A tyrosine on a helix, with small and aliphatic neighbours around it and glutamates and an asparagine toward either end, marked the site on a blue light sensor protein from the Stenotrophomonas maltophilia group. The binder was a 113-residue nanobody. All structures and binding effects described here came from calculation, not experiment.

Target sequence: MPLHVLVYCSQAIPGLTFDQIDDLAKDAAAHNAIAGVTGVLLTDGKRSLQYLEGPEEGLALAYSRIINATSHLGVIELGRSEGGPRRFPYWSMRW

Starting nanobody: EVQLVESGGGVVQPGGSLRLSCVASRIIDDSYGMAWYRQTPGNQRDWLATIVKGDRTMYADSVKGRFTVSRDNAKNTVYLQMNSLRPEDTALYYCRDLTDDYWGQGTLVTVSS

In silico complex, binder last:
Amino acid sequence: MPLHVLVYCSQAIPGLTFDQIDDLAKDAAAHNAIAGVTGVLLTDGKRSLQYLEGPEEGLALAYSRIINATSHLGVIELGRSEGGPRRFPYWSMRW
Amino acid sequence: EVQLVESGGGVVQPGGSLRLSCVASRIIDDSYGMAWYRQTPGNQRDWLATIVKGDRTMYADSVKGRFTVSRDNAKNTVYLQMNSLRPEDTALYYCRDLTDDYWGQGTLVTVSS
Repeated sequence: MPLHVLVYCSQAIPGLTFDQIDDLAKDAAAHNAIAGVTGVLLTDGKRSLQYLEGPEEGLALAYSRIINATSHLGVIELGRSEGGPRRFPYWSMRW
Repeated sequence: EVQLVESGGGVVQPGGSLRLSCVASRIIDDSYGMAWYRQTPGNQRDWLATIVKGDRTMYADSVKGRFTVSRDNAKNTVYLQMNSLRPEDTALYYCRDLTDDYWGQGTLVTVSS
């Protein structure tokens, strides 16, 4: 019931194309929608910052995908919290 | 393709402890996300804990501070240490391979006086 929040940053592996990043974003959006996860991924193509919110299982599923993904490195968790309001209507990527 | 076998369930008094094991039929390394769930009759499976690369963990609020997930990759095994057990922890406990989405058969935990 209560929303949980997860914030992390990471670095993209060298050599990802715009099309590959776009495909990764579409796949993430689809999985996050099913899991009830909303938020935003901010990226400049090299570094990323992601804010995620949702039910605790949905965040755990998203986190598993994030940590096991081969498209980025150096995942640093910046924070977790609970009990806040939903801030985003859906998950999206912003350049 | 992947077989997951849970064990370690049993009957325990309130306040007691149990350690569940989940052994995989193939090599599980740090690249696999593994999770524990539980289910009572007539209800959906409830997520409890997840362990991923680098032994990073997440826990459901209902078990945080009482349950600990860990793994031993040399044994292809994921563990759930359950402490301070309560009657509401009575359930069938499952492990799940989050990478390939396989489930084990479950191991029964009964917490009763």

Residues were numbered sequentially along each chain, without an antibody numbering scheme. In the starting model, the nanobody's CDR2 lay across the helix, with Val52, Arg56 and Met58 together covering target Leu59, Ala60, Tyr63, Ser64 and Ile67. Framework Tyr37 and Trp47 met the target's acidic end at Glu56 and Glu57, and the backbone of CDR1 Ser31 hydrogen-bonded to target Asn68. Every swap was made in the nanobody, and each variant was compared with the baseline, the best design up to that point.

The CDR2 swaps V52Q, R56H and M58W were together predicted to weaken binding. Val52 had rested on target Ser64 and Ile67, Arg56 on target Tyr63 and Ile67, and Met58 against target Leu59, Ala60, Tyr63 and Arg80. The variant could not be placed reliably. Changing so much of the loop's packing surface may have spoiled its fit, but no single swap could be blamed.

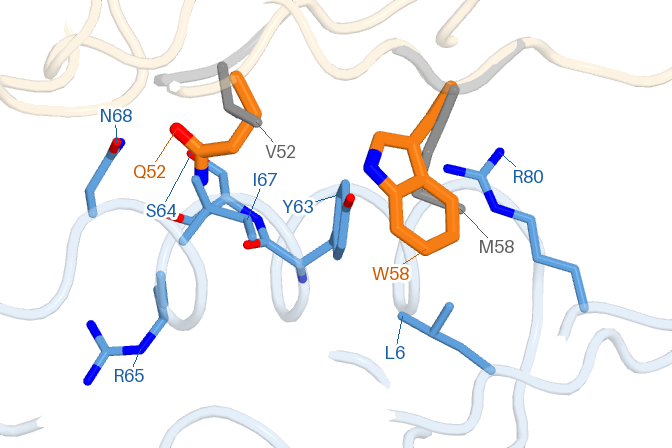
M58W and V52Q laid onto the baseline pose near target Tyr63, Ser64, Ile67 and Arg80, with old side chains gray, new ones orange and target residues blue. Each close-up shows one of several predicted models, with close polar atoms joined by dashes; the text counts only contacts that most of the models share.

With V52Y alone, the modelled interface improved greatly. The tyrosine kept valine's contacts with target Ser64 and Ile67, extended to target Tyr63, and hydrogen-bonded to the backbone of target Ala60. A ring tipped with a hydroxyl apparently suited a patch offering both nonpolar surface and a backbone partner. Nanobody Tyr32 also gained backbone hydrogen bonds to target Ser64 and Asn68, while Met58 left target Leu59. This variant became the baseline.

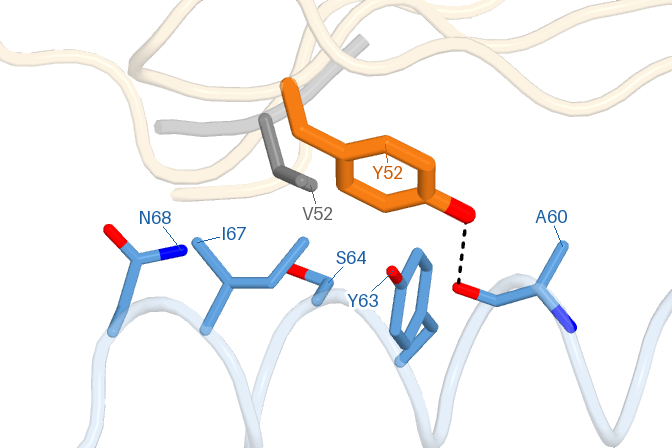
V52Y beside target Ala60, Tyr63, Ser64 and Ile67.

Y32L, Y52G and L98V, spanning all three CDRs, were strongly disfavored by the calculation. Tyr32 had lain against target Asn68, Tyr52 across the helix, and Leu98 on target Leu61. Each replacement was smaller, and no dependable pose emerged. Losing the Tyr52 side chain was a plausible cause, though it was not isolated.

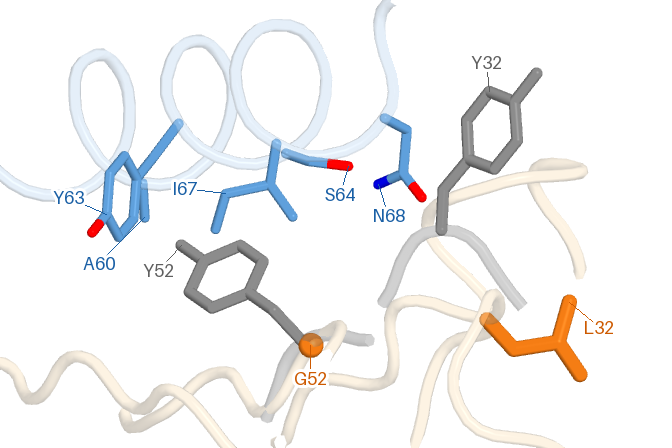
Y52G and Y32L laid onto the baseline pose near target Tyr63, Ser64, Ile67 and Asn68.

The single CDR3 swap T99I was predicted to weaken binding sharply. Thr99 had made no consistent contact with the target, yet exchanging its hydroxyl for a larger nonpolar group left the complex without a trustworthy pose. The contacts did not explain this result.

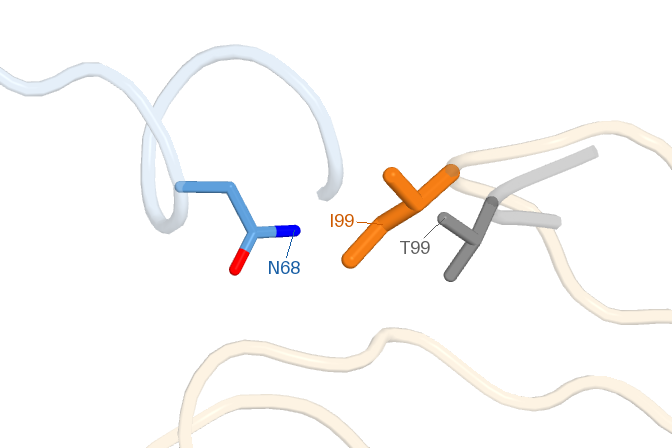
T99I near target Asn68.

When T57Y, M58I and L98N were combined, the modelled interface deteriorated severely. Thr57 had bonded to target Arg80 through its backbone, Met58 had lain against target Ala60, Tyr63 and Arg80, and Leu98 against target Leu61. The variant's placement was uncertain. A shorter, branched residue at 58 or a polar amide facing leucine could each have cost nonpolar packing.

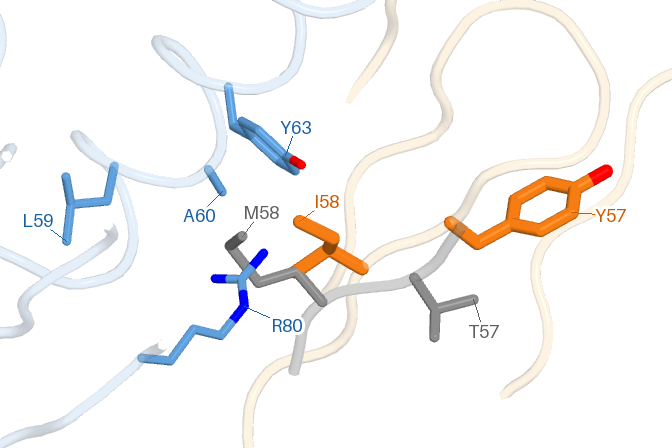
M58I and T57Y near target Leu59, Ala60, Tyr63 and Arg80.

The calculation disfavored the CDR2 pair Y52I and K53I. Tyr52 had gripped the helix, with Lys53 only grazing target Ile67 and Asn68. The variant adopted a different pose, with Ile52 against target Arg47, Ser48 and Leu49, and Ile53 against target Asp44 and Arg47. Isoleucine could not reproduce tyrosine's hydrogen bond, and the added hydrophobicity seemed to favor another surface.

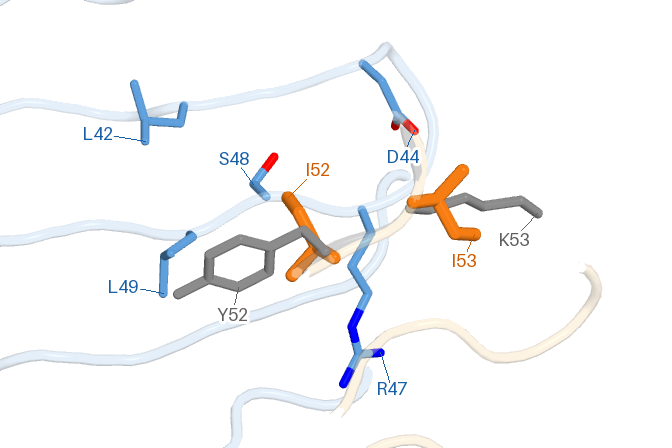
Y52I and K53I near target Asp44, Arg47, Ser48 and Leu49, with the earlier binder laid onto the new pose.

T50Y, Y52W and R56Y, all in CDR2, were predicted to weaken binding greatly. Thr50 had just brushed target Ala60, beside Tyr52, and Arg56 had hydrogen-bonded to target Tyr63 and the backbone of target Val75. No reliable pose was found. The bulky rings may have crowded one another while removing polar groups that had been well placed.

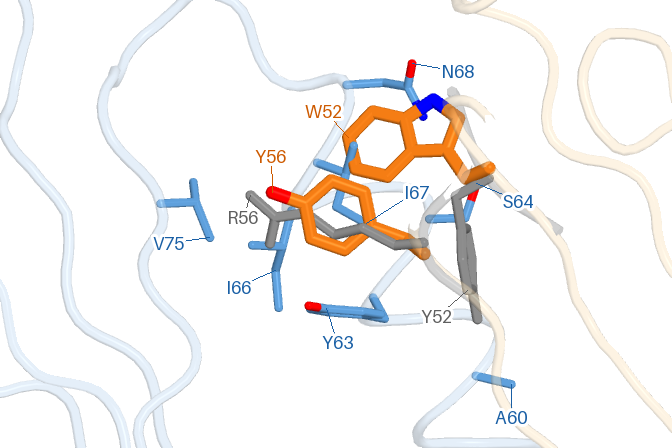
Y52W and R56Y laid onto the baseline pose near target Ala60, Tyr63, Ile67 and Val75.

G33S in CDR1, together with T57Y in CDR2, was favored by the calculation. Gly33 had scarcely reached target Ser64, whereas serine hydrogen-bonded to both Ser64 and Asn68, as a small hydroxyl side chain could between polar neighbours. Tyr57 kept the backbone bond to target Arg80. Nanobody Tyr32 lost its contacts, but Ser31 bonded to target Asn68 and Lys53 settled against target Ile67. The new bonds pointed to Ser33, although the swaps were not separated. Both entered the baseline.

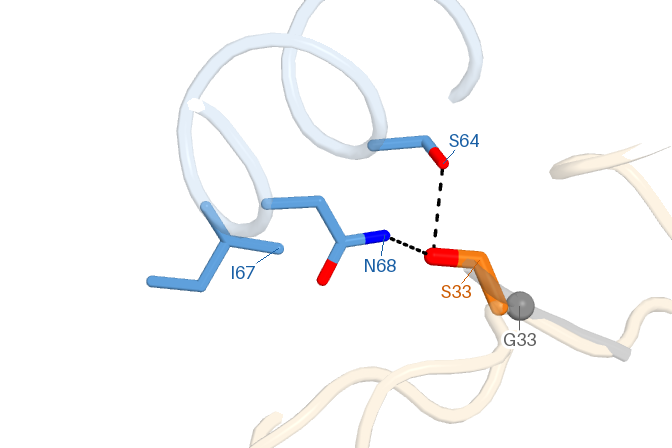
G33S beside target Ser64, Ile67 and Asn68.

The combination of Y32F, T50I and T99I, one in each CDR, was predicted to strengthen binding. Phe32 made a backbone hydrogen bond to target Asn68, replacing that of Ser31. Ile50 lightly touched target Ala60 and Ser64, and Ile99 lay against target Asn68, which threonine had only skimmed. Tyr52 lost its packing on target Ala60, and Arg56 its packing on target Tyr63. Since T99I alone had been strongly disfavored on an earlier baseline, its effect appeared to depend on the surrounding residues. All three swaps were carried forward.

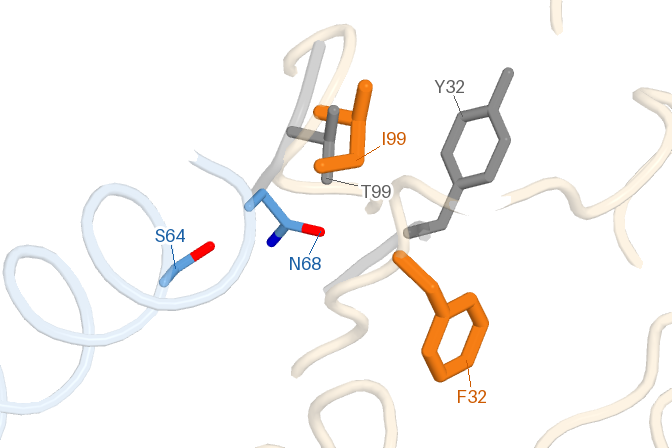
T99I and Y32F near target Ser64 and Asn68.

I50M in CDR2 caused the modelled interface to deteriorate drastically. Ile50 had made only glancing contact with target Ala60 and Ser64, and the methionine variant had no credible pose. Threonine and isoleucine, both compact and branched near the backbone, had been accommodated here, suggesting that a longer chain lacked room or disturbed the loop.

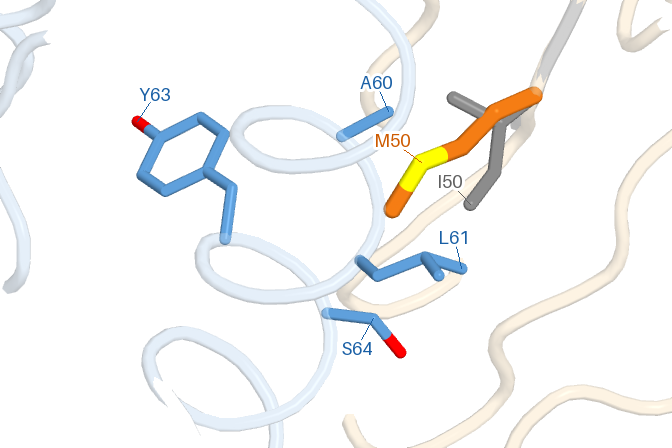
I50M laid onto the baseline pose near target Ala60, Leu61, Tyr63 and Ser64.

D30G in CDR1 left predicted binding essentially unchanged. Aspartate and glycine alike made only marginal contact with target Asn68, so the carboxylate appeared to contribute little at this edge of the interface. The baseline kept Asp30.

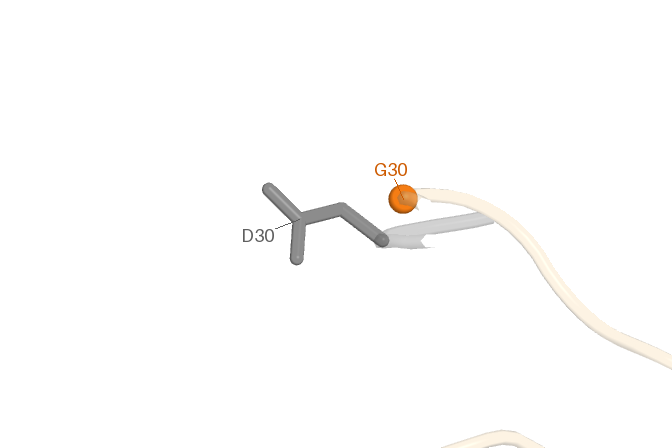
D30G, with no target residue close enough to be drawn.

Y57R and Y59R, in CDR2, were jointly disfavored by the calculation. Arg57 preserved the backbone bond to target Arg80, as threonine and tyrosine had. Arg59 lost tyrosine's faint contact with target Glu56 and formed no salt bridge in its place, while nanobody Phe32 lost its bond to target Asn68. The added positive charges thus found no steady partner, despite the acidic patch nearby.

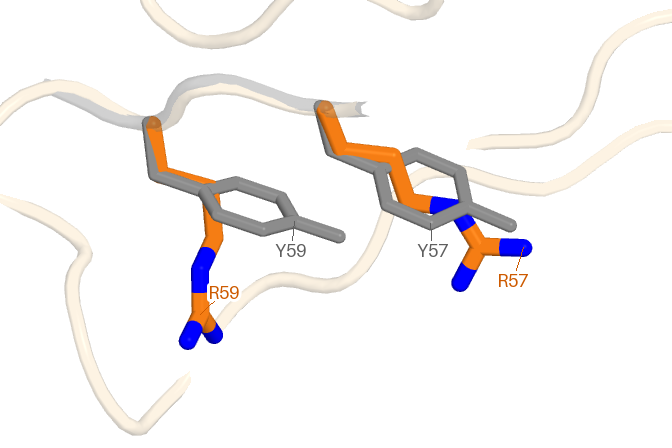
Y57R and Y59R, with no target residue near enough to be drawn.

For the CDR1 swaps D30S and S33D, the prediction was weaker binding. Ser30 had no lasting target contact. Asp33 still hydrogen-bonded to target Ser64 and Asn68, but Phe32 lost its bond to target Asn68 and Met58 lost a contact with target Leu6. Given the tolerance for glycine at 30, the likelier cost was a carboxylate stripped of water between uncharged partners.

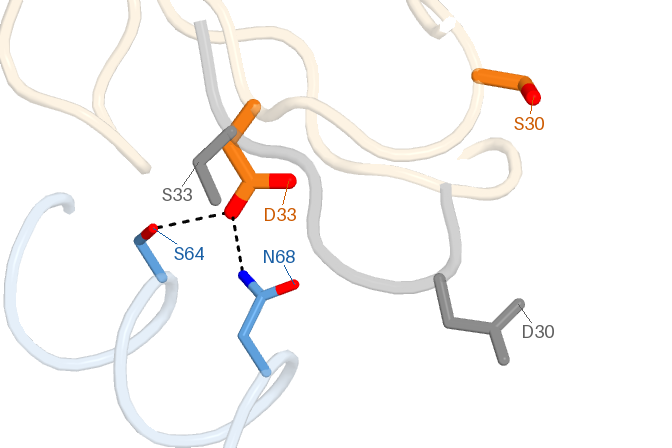
S33D and D30S near target Ser64 and Asn68.

With R96P and I99L in CDR3, the modelled interface deteriorated markedly. Arg96 had lightly touched target Glu57 and Leu61, and Ile99 had rested on target Asn68. The variant could not be positioned with any certainty. Proline, which restricts the backbone and lacks an amide hydrogen, may have distorted the base of the loop.

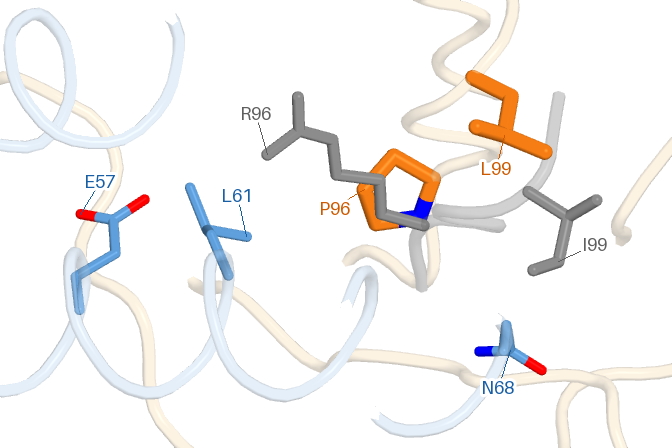
I99L and R96P laid onto the baseline pose near target Glu57, Leu61 and Asn68.

The calculation strongly disfavored S31P and S33L in CDR1 combined with I99M in CDR3. All three original residues had bordered target Asn68, with Ser33 hydrogen-bonding to it and to target Ser64. No convincing pose remained. Leucine could not supply those side-chain bonds and probably needed more space, though the other swaps may have contributed.

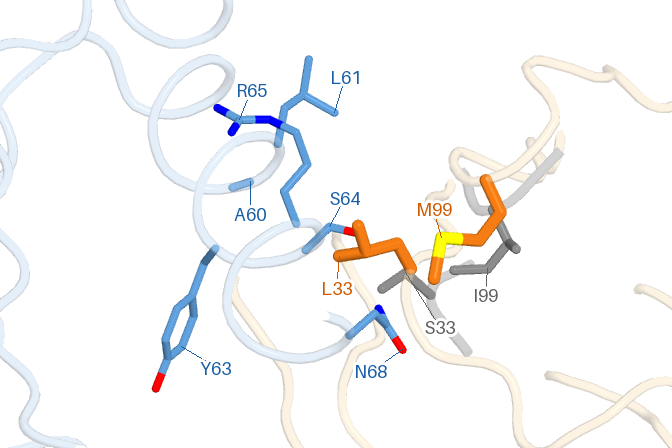
S33L and I99M laid onto the baseline pose near target Leu61, Ser64 and Asn68.

S31D in CDR1 and L98F in CDR3 were predicted to weaken binding substantially. Asp31, like serine, hardly reached target Asn68. Phe98 retained leucine's contact with target Leu61 and extended to target Ser64, while nanobody Arg56 no longer lay against target Val75. The larger ring may have shifted the nanobody, but these modest changes did not account for the size of the loss.

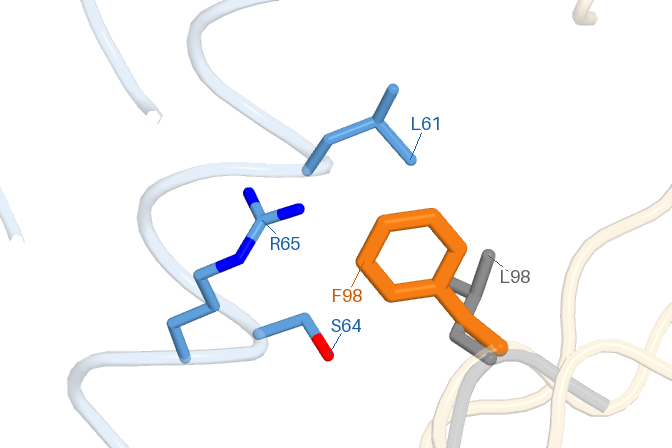
L98F beside target Leu61, Ser64 and Arg65.

I99L on its own was disfavored by the calculation. Leucine failed to keep isoleucine's contact with target Asn68, and the contacts of Phe32 with target Asn68 and Met58 with target Leu6 also disappeared. Because the two side chains are isomers, shape appeared to matter more than hydrophobicity. The larger loss seen earlier with R96P suggested that proline had carried its own penalty.

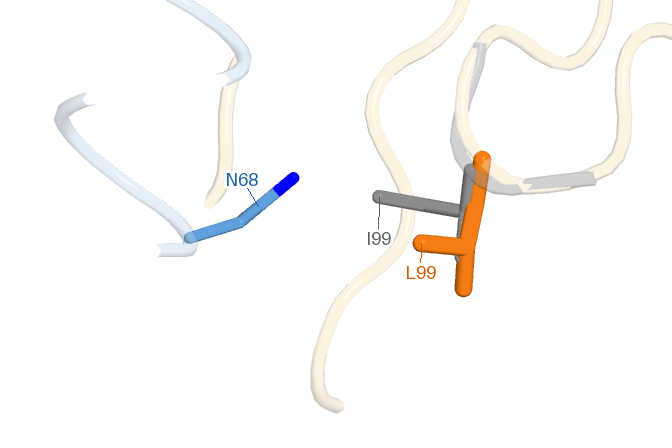
I99L near target Asn68.

After the CDR3 swaps R96K, L98G and I99P, the modelled interface deteriorated heavily. None of the new residues held a steady contact, so the loop no longer engaged target Glu57, Leu61 or Asn68. The backbone bond to target Asn68 passed from Phe32 to Ser31, and Met58 withdrew from target Leu6 and Tyr63. Losing the CDR3 packing seemed to loosen CDR2 as well.

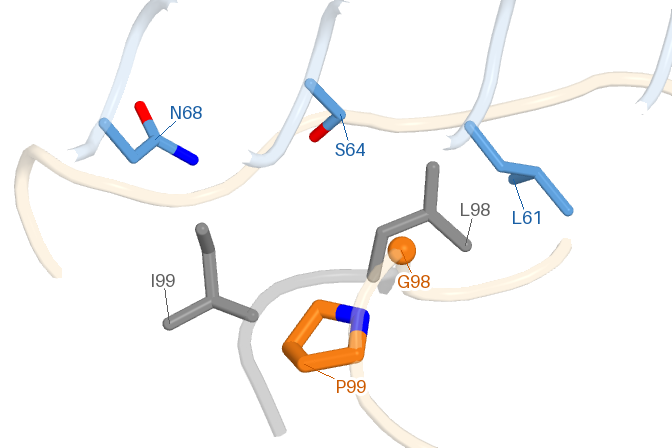
L98G and I99P near target Leu61, Ser64 and Asn68.

The best design overall carried Y32F, G33S, T50I, V52Y, T57Y and T99I. It was predicted to bind far more strongly than the starting nanobody, and its interface was modelled with confidence.

Final nanobody: EVQLVESGGGVVQPGGSLRLSCVASRIIDDSFSMAWYRQTPGNQRDWLAIIYKGDRYMYADSVKGRFTVSRDNAKNTVYLQMNSLRPEDTALYYCRDLIDDYWGQGTLVTVSS

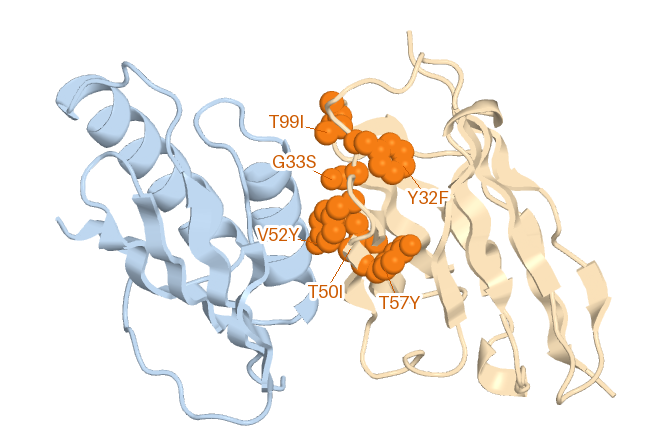
The whole final complex, with the target pale blue, the nanobody pale orange and side chains differing from the start as orange spheres.

Overall, the predictions favored a binder that covered the helix's nonpolar face and satisfied its polar groups. The clearest preference was for tyrosine at nanobody position 52, lying over target Tyr63, Ser64 and Ile67 and bonding to the backbone of Ala60. The best model also placed a small, neutral hydrogen-bonding residue at 33 for target Ser64 and Asn68, leucine at 98 for target Leu61, isoleucine at 99 for target Asn68, and a compact branched residue at 50. Met58 and Arg56 extended the interface to target Leu6, Arg80 and Val75, though neither was tested alone. Positions 32 and 57 bonded through their backbones, and position 30 tolerated glycine. Framework Tyr37, Trp47 and Asp61 met the acidic end and were never varied, although Asp61 sat near the like charges of target Glu56 and Glu82.

The calculations argued against methionine at 50 and leucine at 99. With less certainty, because the swaps came in groups, they also argued against replacing Tyr52 or Leu98, crowding CDR2 with rings, placing charge or bulk at 33, adding unpaired arginines, and introducing prolines into CDR1 or CDR3.